Mutating a minibinder against the Nonlabens sigma-54 modulation protein

The starting design is an 81-residue minibinder that meets the target, a sigma-54 modulation protein from Nonlabens, with a strand laid alongside a target strand and a helix set against a target helix. Every structure here is predicted, and every binding outcome is computed from those models rather than measured.

Target sequence: MIHFNYVHVPTNKKLEKFTTEKLQVLHEESKIRRIDITYKKMFDIKNRTREVAMIQVSLSNKNVFCEIESLNFKKSVSIAVDTLMNELVEEHNLLSA

Starting binder: DAELDRQLEAVVEEVDDPAERARRRALIRRNLPRIRRGYRRLKAKLGAAEVVVMARDNGSVLLFFLDADGEILVTRSFRDN

Structure prediction before any mutation:
């Protein structure tokens, strides 16, 4: 149900575990069929490494997508999951989960 | 938020192709409540001093959340779904 993809980044099981634990809040709030996570490295305009988390949540009749770039994958994942949760809740006109 | 809305309009106006401009305007318009909520929430959560709006070549809308030194704290993209 959760699928992990890496783009020019070595696999990291500790990061996958962290991401899976963060995603638990989404499963309690929605009827999710599939979650796709992509970890990607990029460089900013100052040539510093930026770590991108791309998360797509597939529901029965639509997808919700969030892409967050920051200095590290854990921060990017945390913000992306929080964002997705708020968006899923707001589609039902709820302000909190 | 007048600054966010101004920057969103500027991003639409930069597109030369009328069909592409219309598509970008429609994307922003149907996602505007979501973009505004995301703007307010992340700006406050991160303590960002400034938010800059840009567009990617693929048509997605980007928000860059900056600190007081102009360093990028977070970048968030919006696309249709």
């Amino acid at each position: 149900m959760i699928h992990f993809n890496y783009v020019h980044v070595p696999t990291n099981k500790k990061l996958e575990k962290f991401t899976t634990e963060k995603l638990q809040v989404l499963h309690e709030e929605s009827k999710i069929r599939r979650i796709d996570i992509t970890y990607k490295k990029m460089f900013d305009i100052k040539n510093r490494t930026r770590e991108v988390a791309m998360i797509q949540v597939s529901l029965s009749n639509k997808n919700v997508f969030c892409e967050i770039e920051s200095l590290n994958f854990k921060k990017s994942v945390s913000i992306a999951v929080d964002t997705l949760m708020n968006e899923l809740v707001e589609e039902h006109n709820l302000l909190s989960a | 938020d007048a600054e966010l809305d101004r920057q969103l309009e500027a991003v639409v106006e930069e597109v030369d192709d009328p069909a592409e401009r219309a598509r970008r305007r429609a994307l922003i318009r149907r996602n505007l409540p979501r973009i505004r909520r995301g703007y307010r929430r992340l700006k406050a959560k991160l303590g960002a001093a400034e938010v800059v709006v840009m567009a990617r070549d693929n048509g997605s809308v980007l928000l860059f959340f900056l600190d007081a030194d102009g360093e990028i704290l977070v970048t968030r993209s919006f696309r249709d779904n």

On the binder's third strand, Thr75 and Ser77 pair through backbone hydrogen bonds with target Glu69 and Glu67. Its second helix presents Arg34, Arg37, Arg41 and Lys45 to an acidic face of the target that carries Asp82, Glu87 and Glu90. Binder Glu71, in a loop, reaches the other way to target Lys46 and Arg48. All mutations below are in the binder, and each candidate is compared with the parent, meaning the best design up to that point.

1. Ile72Asp and Arg79Glu change two loop residues. Ile72 lies against target Arg50 and makes a backbone hydrogen bond to it, while Arg79 rests on target Phe65. Predicted binding is reduced. The candidate cannot be placed reliably on the target, so its contacts are unknown. Both short acids offer less nonpolar surface, which may matter, but their effects cannot be separated.

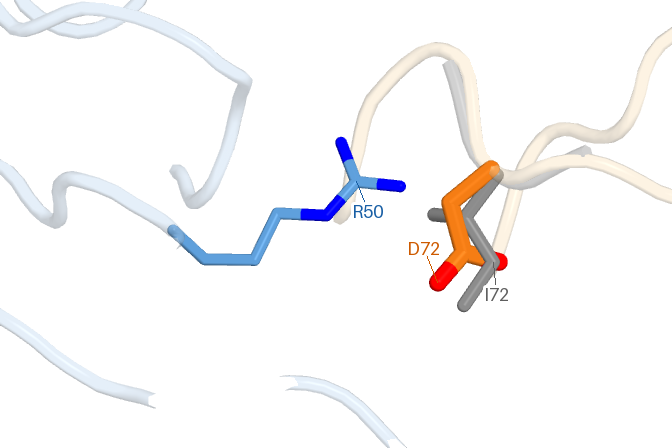
Ile72Asp overlaid on the parent's pose near target Arg50, with the old side chain gray, the new one orange and target residues blue. Only one of the repeated predictions is pictured each time, with dashes for its possible hydrogen bonds; the text counts only contacts that most of the models share.

2. Leu42Phe enlarges a helix residue that touches target Ile79, and Ile72Leu reshapes the loop residue beside target Arg50. The pair is computed to be unfavorable, and the model gives no dependable arrangement. Both positions stay hydrophobic, so shape may matter at one or both.

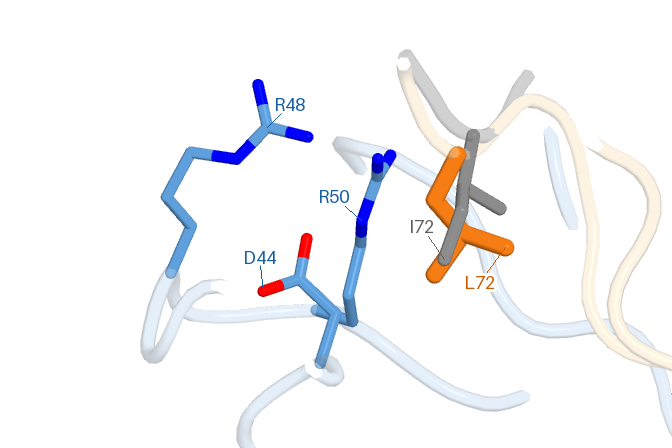
Ile72Leu with target Asp44, Arg48 and Arg50.

3. Arg56Ala removes the first strand's salt bridge to target Glu67, and Asn81Leu replaces a terminal residue that only grazes target Asn63 and Phe65. Predicted binding is essentially unchanged, and the parent stays. The placement is uncertain, so the contacts cannot tell us whether both mutations are neutral or offset each other.

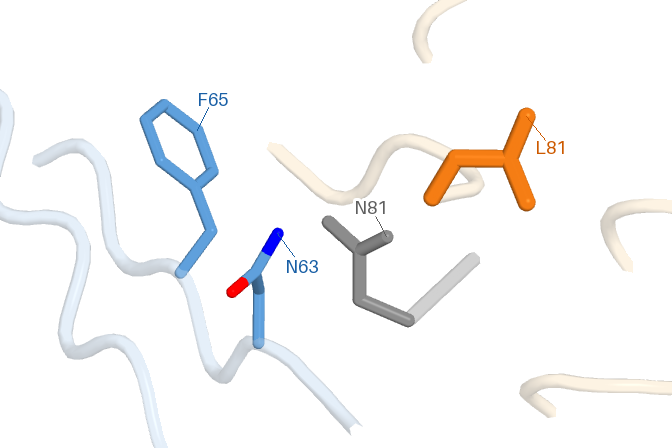
Asn81Leu with target Asn63 and Phe65.

4. Leu42Ile alone alters the helix's contact with target Ile79. Predicted binding is probably reduced, and there is no trustworthy pose to inspect. Isoleucine branches closer to the backbone and suits helices somewhat less well, so leucine may fit this spot better than either isoleucine or the bulkier phenylalanine.

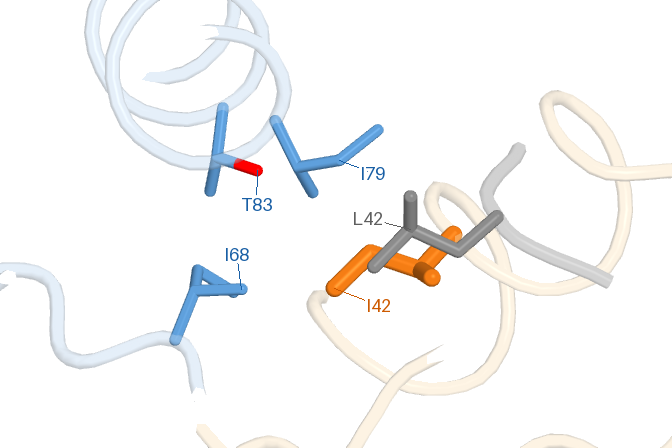
Leu42Ile with target Ile68, Ile79 and Thr83.

5. Thr75His changes a third-strand residue that pairs with the backbone of target Glu69 and also leans against that residue. This is computed to be unfavorable, with the binder's position left unresolved. Threonine's branched side chain favors strands, and losing it could plausibly weaken the pairing.

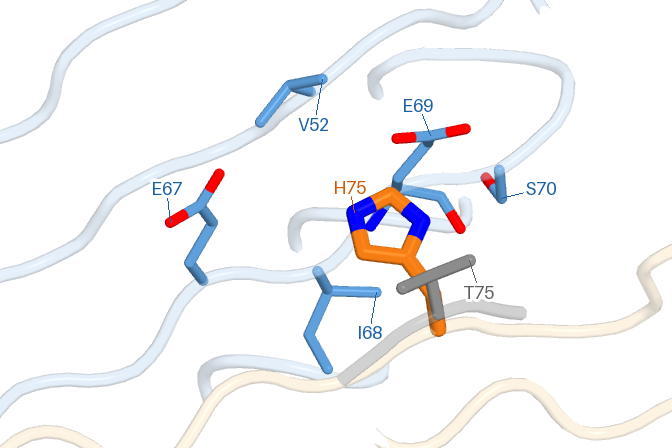
Thr75His overlaid on the parent's pose, with target Val52, Glu67, Ile68, Glu69 and Ser70.

6. Glu71Gly strips the side chain from the loop residue that forms salt bridges with target Lys46 and Arg48. Predicted binding is reduced. No reliable complex emerges, but glycine cannot pair with those positive charges and probably loosens the loop as well.

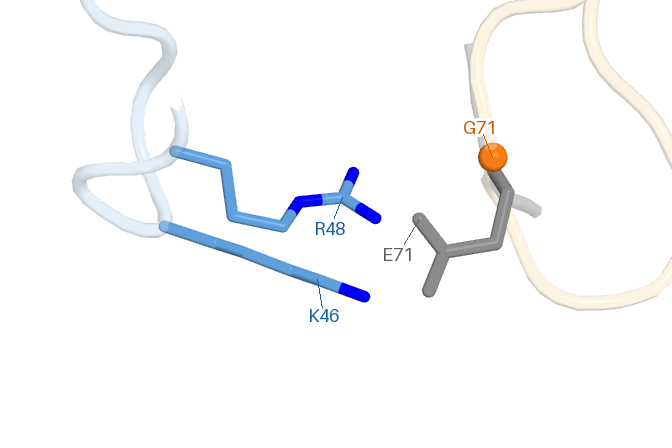
Glu71Gly overlaid on the parent's pose, with target Lys46 and Arg48.

7. Glu14Arg, Leu73Ile, Val74Ala and Ser77Tyr come together. Glu14, in the first helix, has no consistent target contact. Leu73 and Val74 brush the region around target Glu69 and Lys75, and Ser77 hydrogen bonds to target Glu67 through both backbone and side chain. The set is computed to be unfavorable and yields no convincing pose. Three mutations fall on the pairing strand, which makes it a suspect, though none can be singled out.

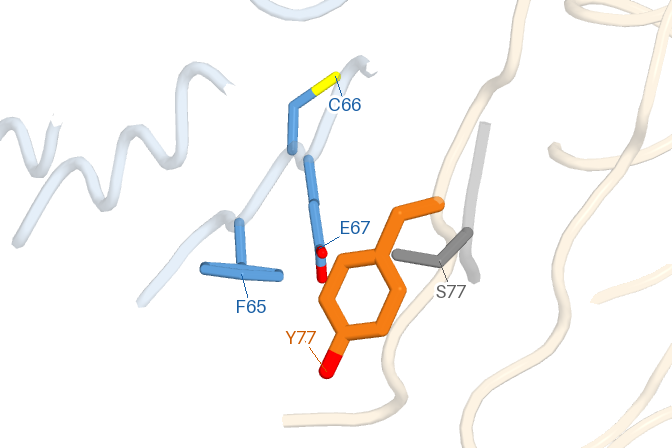
Ser77Tyr overlaid on the parent's pose, with target Phe65, Cys66 and Glu67.

8. This candidate combines Arg34Gln, Ala68Glu, Glu71Asp and Ile72Val. In the parent, Arg34 forms a salt bridge with target Glu87, loop residue Ala68 makes no lasting contact, Glu71 pairs with target Lys46 and Arg48, and Ile72 meets target Arg50. Predicted binding is reduced, and the docking is uncertain. Shortening two neighboring loop side chains may cost reach, but the other mutations could also contribute.

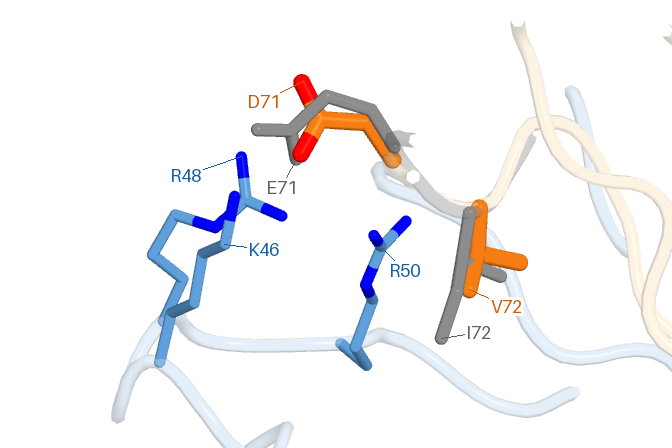
Ile72Val and Glu71Asp overlaid on the parent's pose, with target Lys46, Arg48 and Arg50.

9. Arg37Tyr puts an aromatic ring on the second helix, where arginine lies along target Glu90. The mutation is computed to be unfavorable. Its contacts cannot be read with confidence, but a flexible positive side chain presumably suits this acidic surface better than a neutral ring.

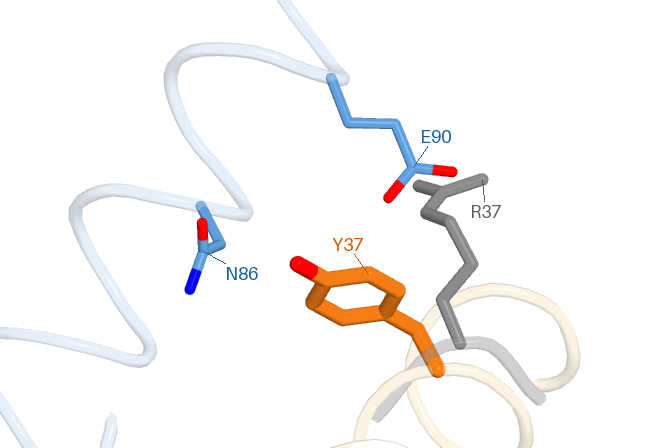
Arg37Tyr with target Asn86 and Glu90.

10. Arg76Gln changes a third-strand residue that contacts target Ile68 and forms a salt bridge with target Glu87. Predicted binding is greatly improved, and this candidate becomes the parent. Gln76 keeps the Ile68 contact, while binder Arg37 takes over the bridge to Glu87 and binder Arg34 lets go of it. A likely reading is that too many arginines were crowding that acid, and that a neutral side chain sits more comfortably beside hydrophobic Ile68.

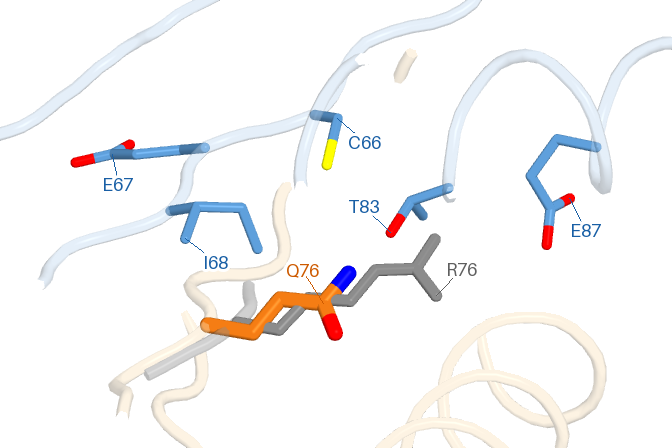
Arg76Gln with target Cys66, Glu67, Ile68, Thr83 and Glu87.

11. Lys45Met removes the charge from a helix residue that forms a salt bridge with target Asp82. Predicted binding is about unchanged, so the mutation is not kept. Methionine still lies against Asp82, and binder Asn81 loses contact with target Asn63 and Val64. The bridge seems dispensable, perhaps because binder Arg41 also pairs with Asp82.

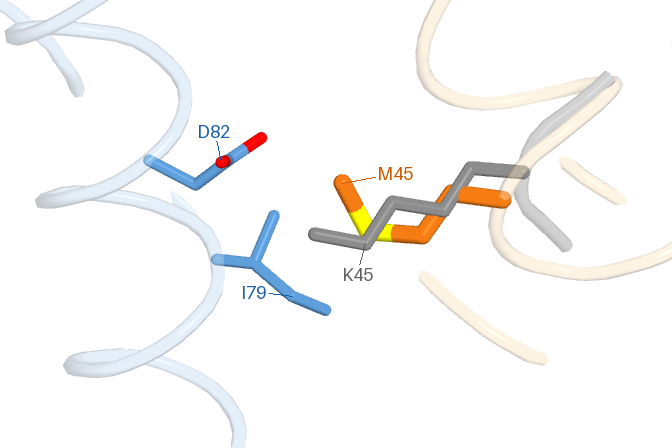
Lys45Met with target Ile79 and Asp82.

12. Pro33Gly, Arg34Gln and Lys45Met on the second helix are combined with Gly70Asp in the loop. Pro33 and Gly70 have no regular target partners, Arg34 now only skims target Phe65 and Glu87, and Lys45 pairs with target Asp82. The combination is computed to be favorable, and all four carry forward. Gln34 hydrogen bonds to the Phe65 backbone and rests against Glu87, and Asp70 gains a backbone hydrogen bond to target Lys46. Gly33 stays clear, and Met45 hardly reaches Asp82. Elsewhere, binder Arg56 loses target Glu67, binder Asn81 loses target Asn63, and binder Arg79 leaves Phe65 and nears the like charge of target Lys40. The new hydrogen bonds may outweigh those costs, but no single mutation can take the credit.

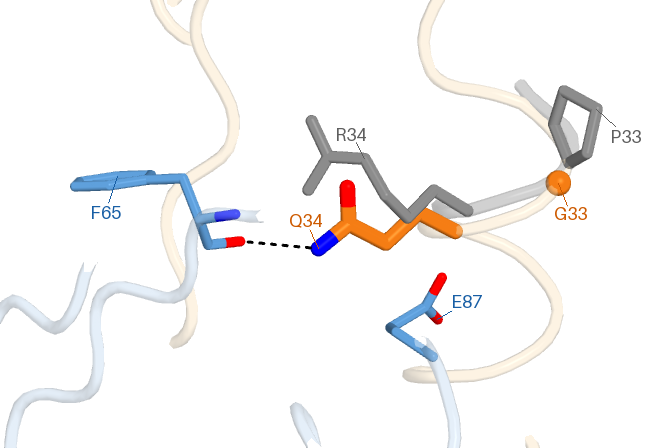
Arg34Gln and Pro33Gly with target Phe65 and Glu87.

13. Asp70Glu lengthens the loop residue bonded to target Lys46, and Ser77Gln lengthens the strand residue that pairs with and touches target Glu67. Predicted binding is reduced. Gln77 preserves the Glu67 contacts, whereas Glu70 no longer holds on to the target. That points toward position 70, although neither mutation is tested alone.

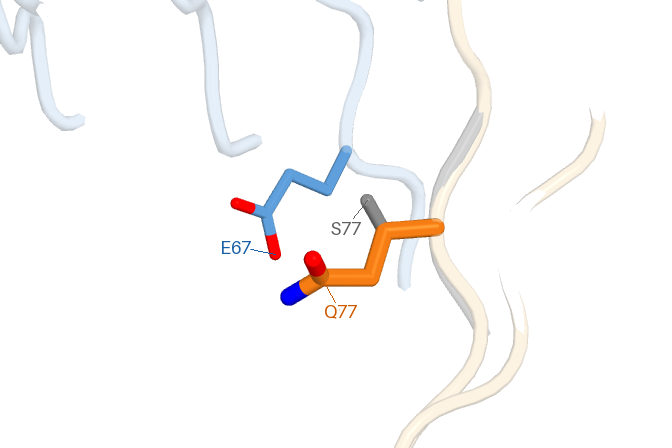
Ser77Gln with target Glu67.

14. Arg37Val replaces the helix residue that now bridges to target Glu87 and lies along Glu90. It is computed to be unfavorable. Valine only just reaches Glu90, the salt bridge is gone, and binder Gln34 loses its hydrogen bond to target Phe65. Taken with the tyrosine result, this suggests that the position needs a long, positive side chain.

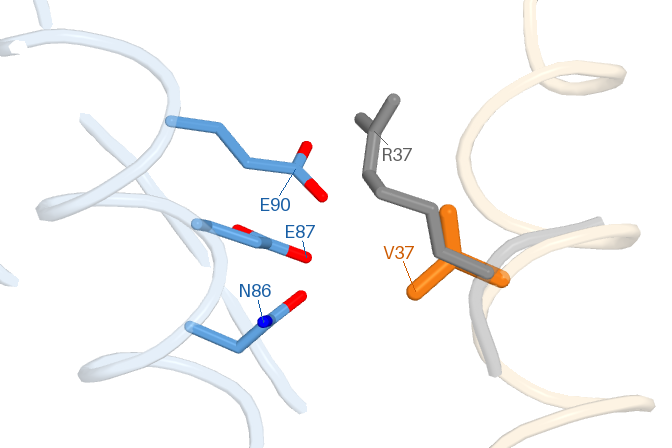
Arg37Val with target Asn86, Glu87 and Glu90.

15. Arg41Glu reverses the charge of a helix residue that forms a salt bridge with target Asp82 and touches Asn86. Predicted binding is sharply reduced. Glu41 manages a hydrogen bond to Asn86, but the bridge is lost. Putting an acid against an acidic face probably adds repulsion, and with Met45 in the parent there is no lysine to cover Asp82.

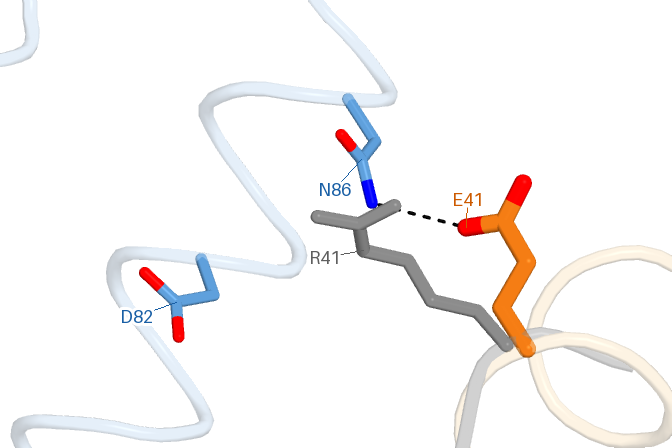
Arg41Glu with target Asp82 and Asn86.

16. Asn81Gln extends the binder's last residue, which in this parent sits against target Phe65. Predicted binding is effectively unchanged, and Asn81 stays. Glutamine makes the same contact, so the extra length appears to add little.

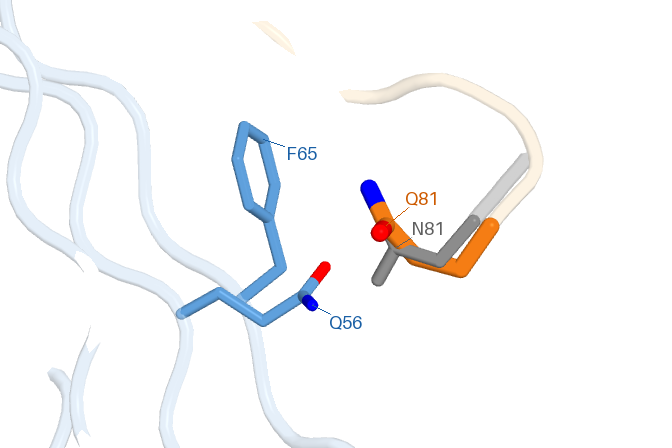
Asn81Gln with target Gln56 and Phe65.

17. Asp5Glu in the first helix and Leu62Gln in the second strand both change residues with no persistent target contact. Predicted binding is improved, and both join the parent. Neither new residue engages the target, so the contacts do not explain the gain. An effect on the binder's own fold is possible.

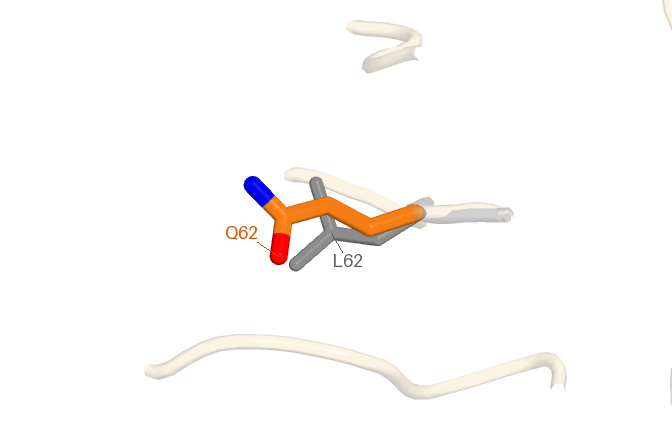
Leu62Gln, with no target residue close enough to be drawn.

18. Asp70Asn, Ile72Ala, Thr75Gln and Arg79Ile span the third strand and its flanking loops. Asp70 bonds to target Lys46, Ile72 now rests on target Ile45, and Thr75 pairs with target Glu69. Arg79 forms a salt bridge with target Glu67 while sitting near Lys40. The set is computed to be strongly unfavorable. Gln75 keeps the strand pairing, but Asn70 disengages, Ala72 only brushes target Arg50, and Ile79 makes faint contact with target Phe65 and Glu67. Binder Phe64 also loses Ile45. The losses probably accumulate on both sides of the strand.

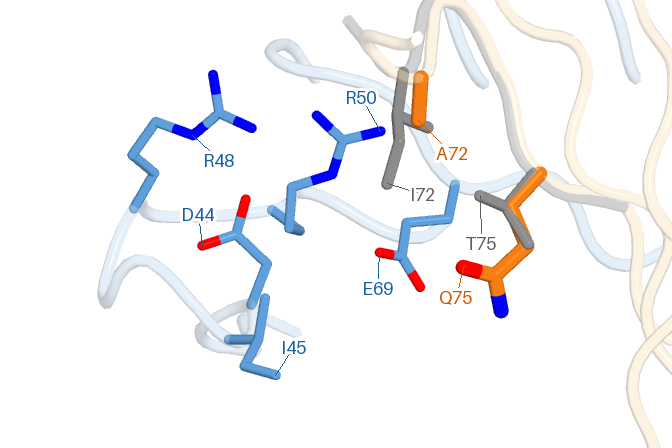
Thr75Gln and Ile72Ala with target Asp44, Ile45, Arg48, Arg50 and Glu69.

19. Phe64Val shrinks a second-strand residue that lies against target Ile45. The mutation is computed to be favorable and is kept. Val64 itself has no stable target contact, but binder Met54 now meets Ile45, binder Ile72 adds target Asp44, and binder Leu73 gains a backbone hydrogen bond to target Lys75. The ring may have been preventing its neighbors from settling closer.

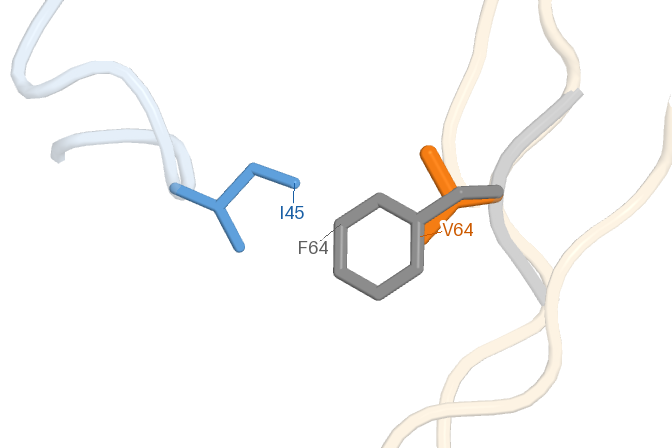
Phe64Val with target Ile45.

Candidate 19 is the best design overall, with a confidently modelled interface and predicted binding greatly improved over the start. It carries Asp5Glu, Pro33Gly, Arg34Gln, Lys45Met, Leu62Gln, Phe64Val, Gly70Asp and Arg76Gln.

Final binder: DAELERQLEAVVEEVDDPAERARRRALIRRNLGQIRRGYRRLKAMLGAAEVVVMARDNGSVQLVFLDADDEILVTQSFRDN

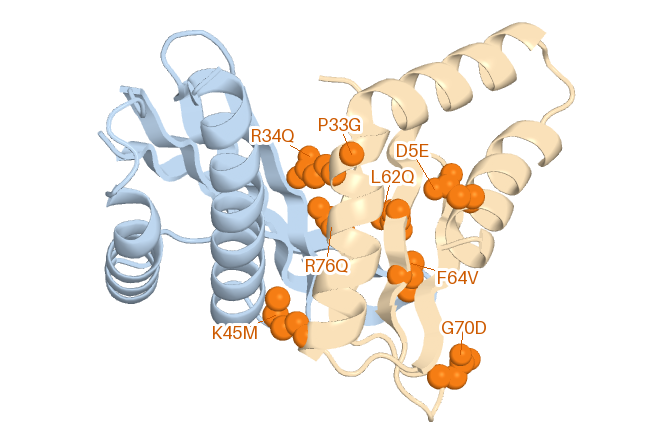
The whole final complex, with the target pale blue, the binder pale orange and side chains that differ from the start shown as orange spheres.

So what does this target want? The predictions favor a binder strand paired with target Glu67 and Glu69, with Thr75 and Ser77 retained and a neutral glutamine at 76 against target Ile68. On the helix, they favor arginines at 37 and 41 for target Glu87 and Asp82, and probably leucine at 42 for target Ile79. The positive charge at binder position 45 appears optional.

In the loop, the favored design has an acid at 71 for target Arg48. It also has Asp70 bonded to target Lys46, Ile72 against target residues 44 to 46, and, on the helix, Gln34 at the target Phe65 backbone, though those three positions are only tested in combination. Around target Ile45, the models prefer a small residue at binder position 64, with Met54, Arg56 and Ile72 making the contact. They argue against an acid at 41, losing the arginine at 37, glycine at 71, histidine at 75, and keeping arginine at 76 merely because it forms a salt bridge.